# Nanobody mutations against a Chloroflexota thymidylate synthase

Target, thymidylate synthase from Chloroflexota: MNALSNNIGAPDITAQSIITATPNQVSSTLGEEAAILDPEQGEYYGLDEVGALIWNTIQQPATVAAICAVVMAEYDVEPAECEADVIALVSELHNAGLVEVK

Starting nanobody, numbered sequentially along the chain: QVQLVETGGGLVQAGGSLRLSCAASGNTGGINRMGWYRQAPGKQRELVAAIDSDGDTDYADSVQGRFTISRDNAKNAVYLQMNSLTPEDTAVYFCNAEKLLVVSIGFYKEYWGQGTQVTVSS

In silico complex, binder last:
Amino acid sequence: MNALSNNIGAPDITAQSIITATPNQVSSTLGEEAAILDPEQGEYYGLDEVGALIWNTIQQPATVAAICAVVMAEYDVEPAECEADVIALVSELHNAGLVEVK
Amino acid sequence: QVQLVETGGGLVQAGGSLRLSCAASGNTGGINRMGWYRQAPGKQRELVAAIDSDGDTDYADSVQGRFTISRDNAKNAVYLQMNSLTPEDTAVYFCNAEKLLVVSIGFYKEYWGQGTQVTVSS
Repeated sequence: MNALSNNIGAPDITAQSIITATPNQVSSTLGEEAAILDPEQGEYYGLDEVGALIWNTIQQPATVAAICAVVMAEYDVEPAECEADVIALVSELHNAGLVEVK
Repeated sequence: QVQLVETGGGLVQAGGSLRLSCAASGNTGGINRMGWYRQAPGKQRELVAAIDSDGDTDYADSVQGRFTISRDNAKNAVYLQMNSLTPEDTAVYFCNAEKLLVVSIGFYKEYWGQGTQVTVSS
């Protein structure tokens, strides 16, 4: 059933997982987009409108389910698609060291 | 990591031409959009031209018709042909690349070159 797990060294992320931005980055919003600088690694990241909304939401701890509710309040997206997209983003943010997942 | 190296800058008389080149090396998979920005003394960095992997281009109004961006997807290299140069084109030109990490949401990592000086004398 879970034959394609890729969880080694990474948390399983579910709708109940609690996501919070780490304190070790500098970010700003310009228009509807966001920019993130990791000054320790010298890394630059960008987020388009949906990603920026998610990023702003997780400046406070939020579950994936709560993040999806915020996104679906602003965008016409099916719940399962929203959850998959949020999990994909959180996974990459975690790989980059930009969020904590509980 | 991705490294961007610009070449082709220099001094040119008004009305002249230059061709800038930028090559990406390192872990270049996932680079979608590449382009050129410029920054003149006392001004903010601005987009000059960009091109994505499908060949769709975006130009600043001030360079439309004079500059042409092109791309070699196999080499992850981008080129800027600059014709009919004027002193207002004088700036440091920076190569930029965006590596998509999450396609559906538009989460990307940005890479910048060190910049190459273009000086157009009157």

All structures and binding outcomes here were computed with a model, and none was measured.

## Step 1: Leu101→Tyr

The Leu101→Tyr change in the binder's CDR3 seemed to hurt predicted binding relative to the starting design, the initial reference. Leucine had rested against Tyr45 on a target strand. Tyrosine is longer and more polar and may have fitted less well, but the variant could not be placed reliably enough to tell.

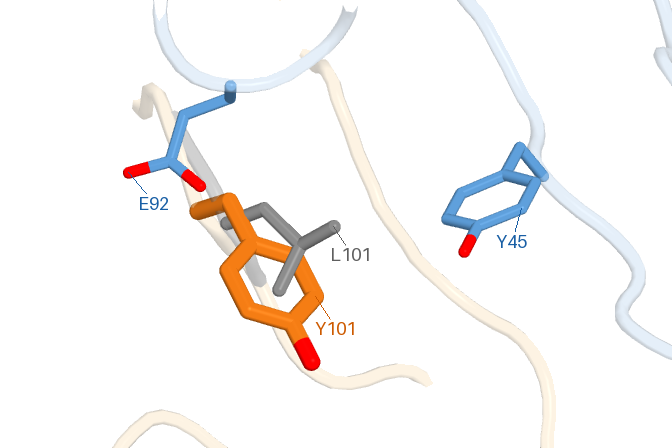
Leu101→Tyr near target Tyr45 and Glu92, with the old side chain gray, the new one orange and target residues blue. The close-ups each come from a single predicted structure, whose polar contacts are dashed; a bond that most other predictions lack is treated as absent in the text.

## Step 2: Val102→Gly + Gly106→Ala

Per the model, Val102→Gly + Gly106→Ala probably lowered affinity sharply. In CDR3, Val102 had covered the target's helical Ala88, Leu89 and Glu92, while Gly106 had made a backbone hydrogen bond with target Asp48. The variant had no dependable binding position. Removing valine's hydrophobic surface or restricting glycine's backbone freedom could each have been responsible.

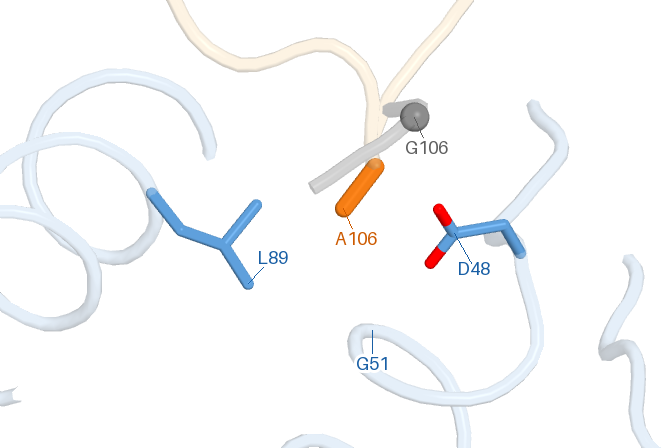
Gly106→Ala near target Asp48, Gly51 and Leu89.

## Step 3: Phe107→Lys

Against the reference, the Phe107→Lys variant lost heavily on predicted affinity. This CDR3 ring had lain between the target's strand residues Tyr45 and Leu47 and its helix residues Leu89, Glu92 and Leu93. The model found no convincing placement for the variant. Lysine probably could not replace a broad ring in this largely hydrophobic pocket, where burying a charge would also be costly.

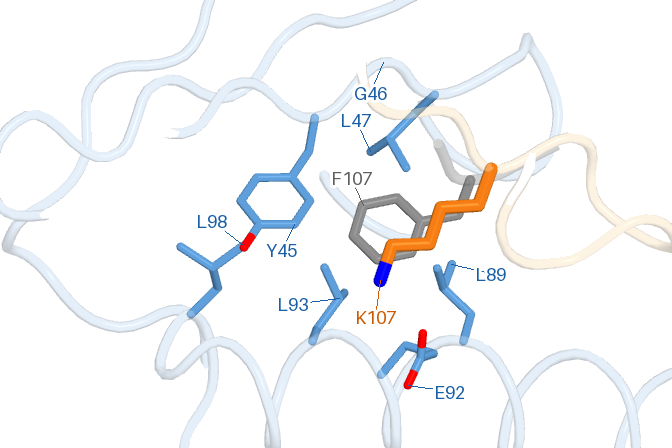
Phe107→Lys among target Tyr45, Leu47, Leu89, Glu92 and Leu93.

## Step 4: Ile105→His

Ile105→His on the binder sent predicted binding down from the reference. This CDR3 isoleucine had touched Val50, Asp85 and Leu89 in the target's helices. Histidine's contacts were too uncertain to read, but its polar ring was plausibly a poorer partner for the valine and leucine.

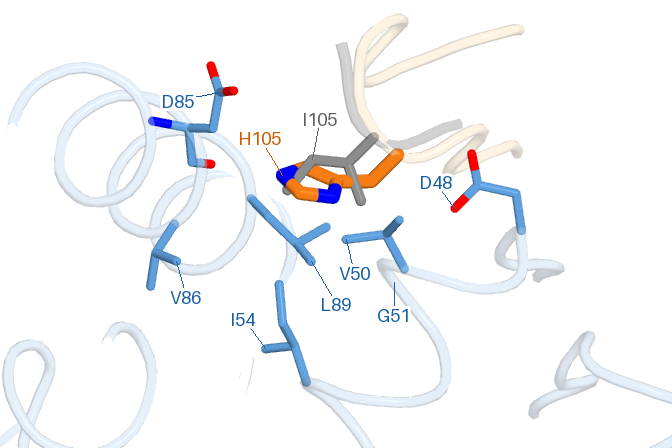
Ile105→His near target Val50, Asp85 and Leu89.

## Step 5: Lys109→Tyr

With Lys109→Tyr in place, modelled binding was much weaker than for the reference. The CDR3 lysine had formed a salt bridge with target Glu43 and lain against both that residue and Tyr45. The variant's position was unresolved. Losing the charge pair was a likely cost, and a rigid ring may also have fitted the strand less well than a flexible chain.

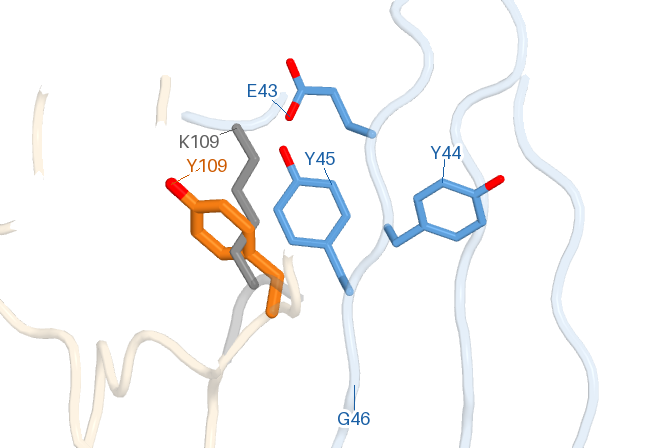
Lys109→Tyr, overlaid on the earlier design's pose, beside target Glu43 and Tyr45.

## Step 6: Phe107→Ile

The Phe107→Ile change seemed to hurt predicted binding badly. Phenylalanine had spanned the pocket from target Tyr45 and Leu47 to Leu89, Glu92 and Leu93, whereas the isoleucine variant had no reliable placement. Since isoleucine is also hydrophobic, the pocket apparently needed the ring's size and shape as well. The starting design was still the reference.

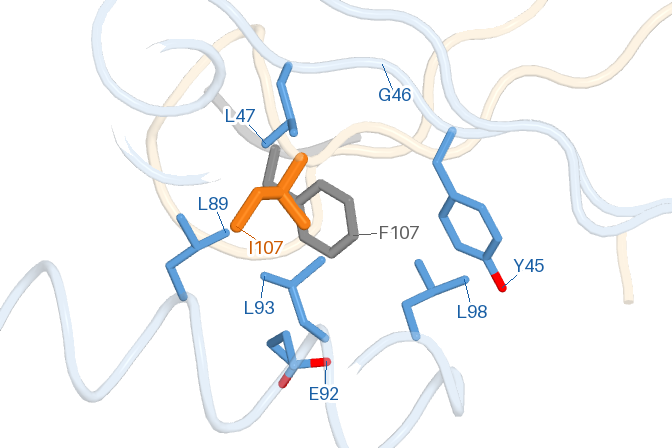
Phe107→Ile, overlaid on the earlier design's pose, among target Tyr45, Leu47, Leu89 and Leu93.

## Step 7: Gly29→Ser + Val103→Pro

Per the model, Gly29→Ser + Val103→Pro probably boosted affinity, and this variant became the reference. Neither position 29 in CDR1 nor position 103 in CDR3 touched the target consistently, before or after. Binder Leu101, however, gained a contact with target Glu92. Proline restricts the backbone and may have steadied CDR3, but serine is also less flexible than glycine, and neither mutation was tested alone.

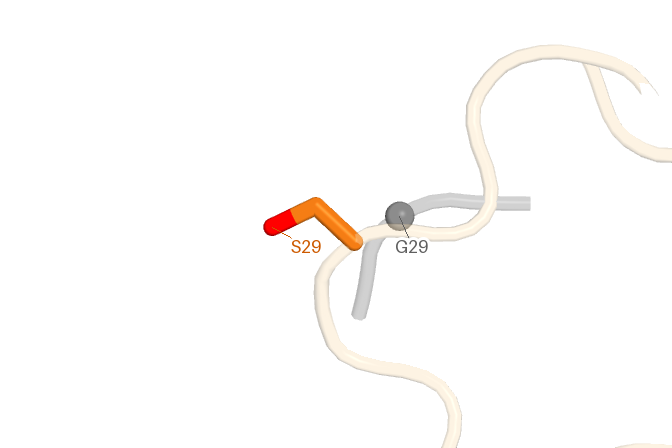
Gly29→Ser, with no target residue close enough to be drawn.

## Step 8: Tyr108→Asn

Against the reference, the Tyr108→Asn variant lost by a wide margin on predicted affinity. The CDR3 tyrosine had lain over target Gly46 and shared a backbone hydrogen bond with it. No trustworthy complex emerged with asparagine. Glycine leaves a strand's surface open, and a short polar side chain may have covered too little of it.

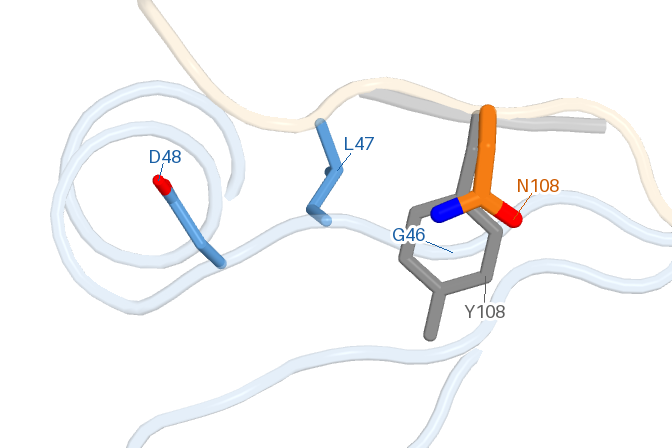
Tyr108→Asn near target Gly46, Leu47 and Asp48.

## Step 9: Phe107→Leu + Lys109→Val

Phe107→Leu + Lys109→Val on the binder brought predicted binding down from the reference. Leu107 kept only Leu47 and Leu89 of the ring's partners on the target. Val109 still touched target Tyr45 but lost Glu43 and the salt bridge. The binder also shifted, separating its Leu101 from target Tyr45 and its Val102 from target Glu92. A less completely filled pocket and the missing charge pair could both have contributed.

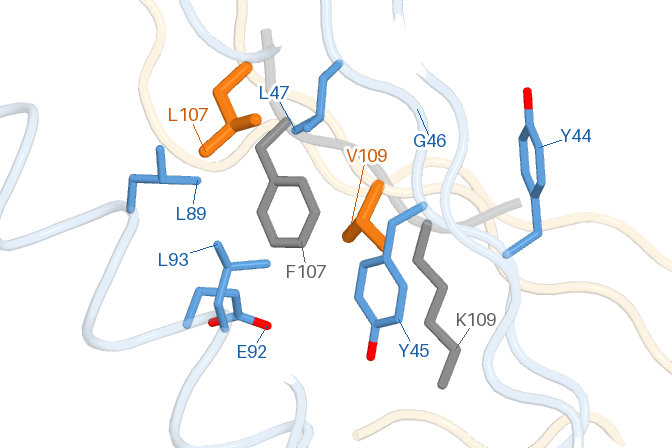
Phe107→Leu + Lys109→Val near target Tyr45, Leu47, Leu89 and Leu93.

## Step 10: Glu110→Val

With Glu110→Val in place, modelled binding was stronger than for the reference, and the mutation was carried forward. Like glutamate, valine at this CDR3 position lay against target Tyr44 and made a backbone hydrogen bond with it. It also reached target Tyr45. Valine favors strand conformations and may have supported the backbone pairing, while removing a negative charge may have suited this acidic target.

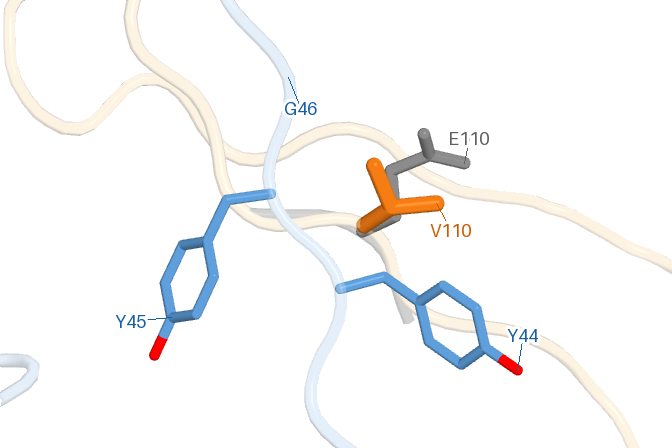
Glu110→Val beside target Tyr44, Tyr45 and Gly46.

## Step 11: Tyr108→Arg

The Tyr108→Arg change seemed to do nothing to predicted binding, so the reference kept tyrosine. Arginine preserved the packing and backbone bond with target Gly46 and added a salt bridge to target Glu33. The backbone bond to target Asp48 moved from binder Gly106 to Ile105, which also touched target Gly51, while binder Leu101 lost target Tyr45. Arginine's long chain and flat tip may have stood in for the ring, with gains and losses roughly cancelling.

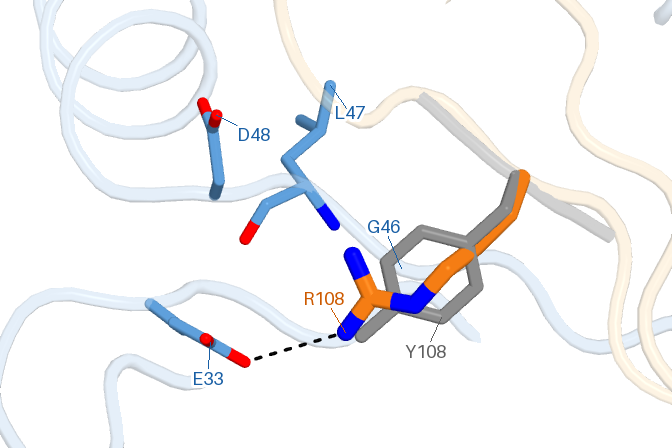
Tyr108→Arg near target Glu33, Gly46, Leu47 and Asp48.

## Step 12: Asn32→Arg

Per the model, Asn32→Arg probably raised affinity, and the variant became the reference. The CDR1 asparagine had made no lasting contact with the target. Arginine, longer and positively charged, formed a salt bridge with Asp48 in a target loop. This likely gave the binder an anchor outside CDR3, on a residue whose backbone was already engaged.

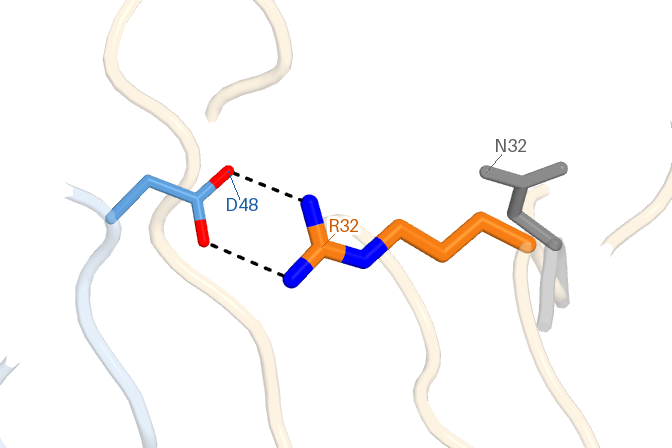
Asn32→Arg beside target Asp48.

## Step 13: Ser104→Pro + Tyr108→Arg

Against the reference, the Ser104→Pro + Tyr108→Arg variant lost on predicted affinity. In CDR3, proline touched target Asp85 but could not make serine's hydrogen bond to it. Arg108 kept the contacts with target Gly46 and formed salt bridges with Glu33 and Asp48, but lacked the Leu47 contact that tyrosine had by then acquired.

Binder Ile105 gained a backbone bond to target Asp48, while Arg32 lost its salt bridge there and Leu101 lost target Tyr45 and Glu92. The two arginines may have competed for Asp48. Because the neutral result for Tyr108→Arg predated Arg32, proline could not be blamed alone.

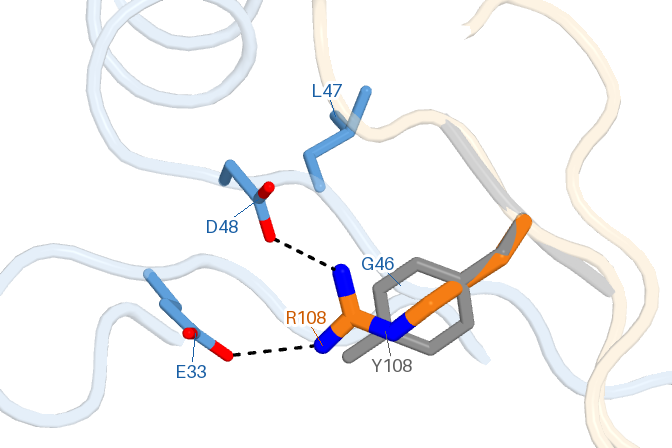
Tyr108→Arg, from the double mutant, near target Glu33, Gly46 and Asp48.

## Step 14: Tyr108→Leu

Tyr108→Leu on the binder pushed predicted binding far below the reference. Leucine retained the packing and backbone bond with target Gly46 but missed target Leu47, and binder Leu101 lost target Tyr45. Similar contacts were absent from the neutral arginine variant, so they did not fully explain the drop. Leucine may have offered too little reach, without a salt bridge to compensate.

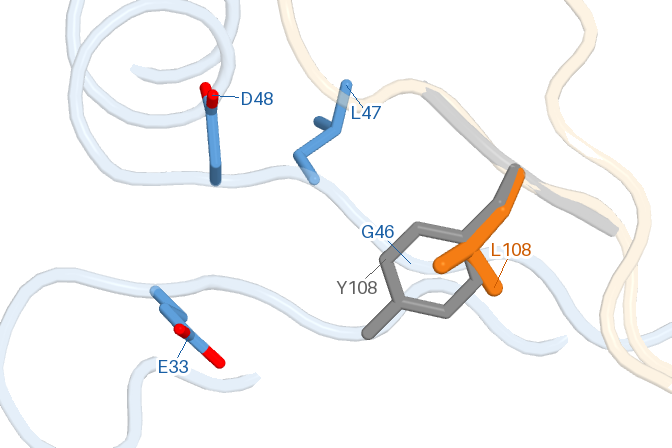
Tyr108→Leu near target Glu33, Gly46, Leu47 and Asp48.

## Step 15: Val110→Tyr

With Val110→Tyr in place, modelled binding was far weaker than for the reference. In the reference, valine's only steady target partner was now Tyr44. Tyrosine kept that packing and backbone bond and also touched target Tyr45, so the contacts did not explain the loss. The position may simply have suited a compact side chain better.

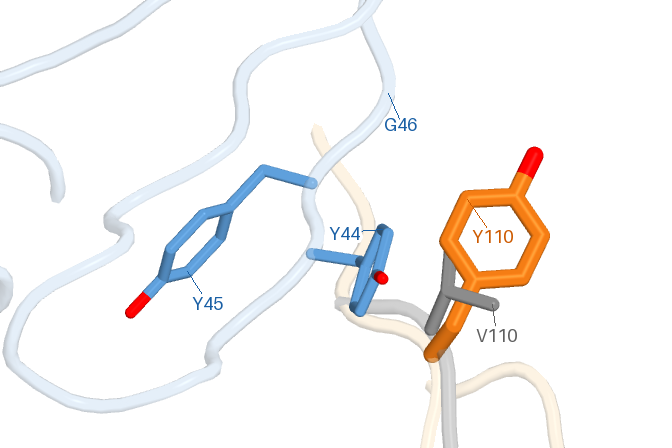
Val110→Tyr beside target Tyr44, Tyr45 and Gly46.

## Step 16: Arg32→Asp + Tyr108→Thr

The Arg32→Asp + Tyr108→Thr change seemed to hurt predicted binding severely. Asp32 lost the salt bridge to target Asp48 and had no steady partner, as might be expected of like charges. Thr108 kept the backbone bond with target Gly46 and added a hydrogen bond to that backbone, but no longer covered Gly46 or Leu47.

Binder Leu101 lost target Tyr45, Val102 lost target Leu89, and the backbone bond to target Asp48 passed from Gly106 to Ile105. Both the charge reversal and the smaller side chain at 108 were plausible causes.

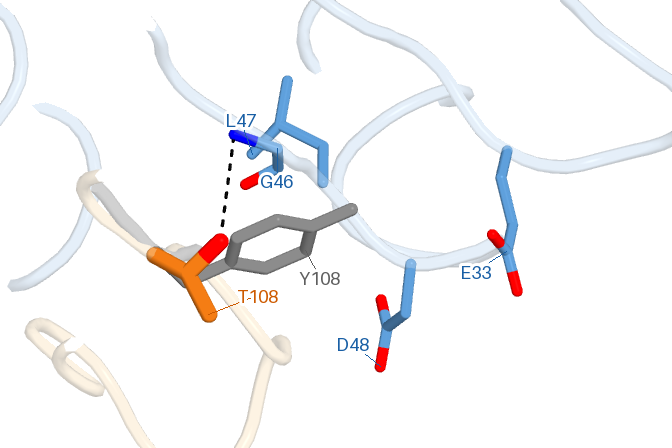
Tyr108→Thr near target Glu33, Gly46, Leu47 and Asp48.

## The best design and what the target favored

The best design carried Gly29→Ser + Asn32→Arg + Val103→Pro + Glu110→Val: QVQLVETGGGLVQAGGSLRLSCAASGNTSGIRRMGWYRQAPGKQRELVAAIDSDGDTDYADSVQGRFTISRDNAKNAVYLQMNSLTPEDTAVYFCNAEKLLVPSIGFYKVYWGQGTQVTVSS

It was predicted to bind far better than the starting nanobody, with moderate confidence in the modelled interface. Its contacts came from CDR3, apart from Arg32 on target Asp48 and framework Trp112 against target Tyr44.

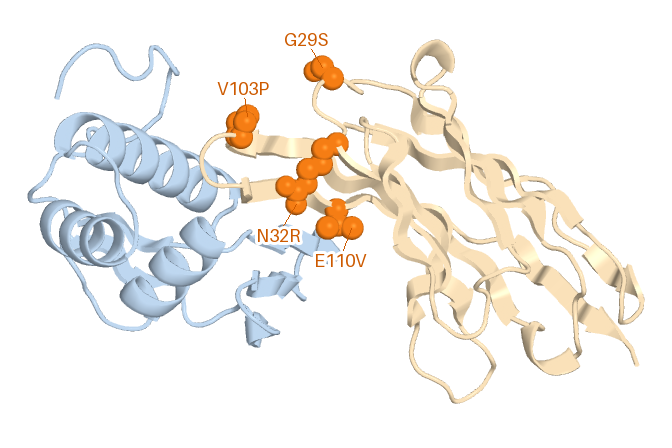
The whole final complex, with the target pale blue, the binder pale orange and side chains that differ from the start as orange spheres.

The predictions favored a CDR3 that paired its backbone with the target, through binder positions 106, 108 and 110 to target Asp48, Gly46 and Tyr44. Phe107 filled the pocket between strand and helix, flanked by hydrophobic Leu101, Val102 and Ile105, with Ser104 hydrogen bonding to target Asp85. Position 108 preferred a long side chain over target Gly46: tyrosine, or arginine when tested before Arg32 was added. Position 110 did best with compact, uncharged valine. Positive charges at binder positions 32 and 109 matched target Asp48 and Glu43. Ser29 and Pro103 were favored as a pair despite making no steady contact.

The predictions argued against smaller or charged replacements for Phe107, shorter side chains at 108, histidine at 105, and tyrosine at 101, 109 or 110. Glycine at 102, alanine at 106, proline at 104 and aspartate at 32 were also suspect, although each appeared only alongside another mutation.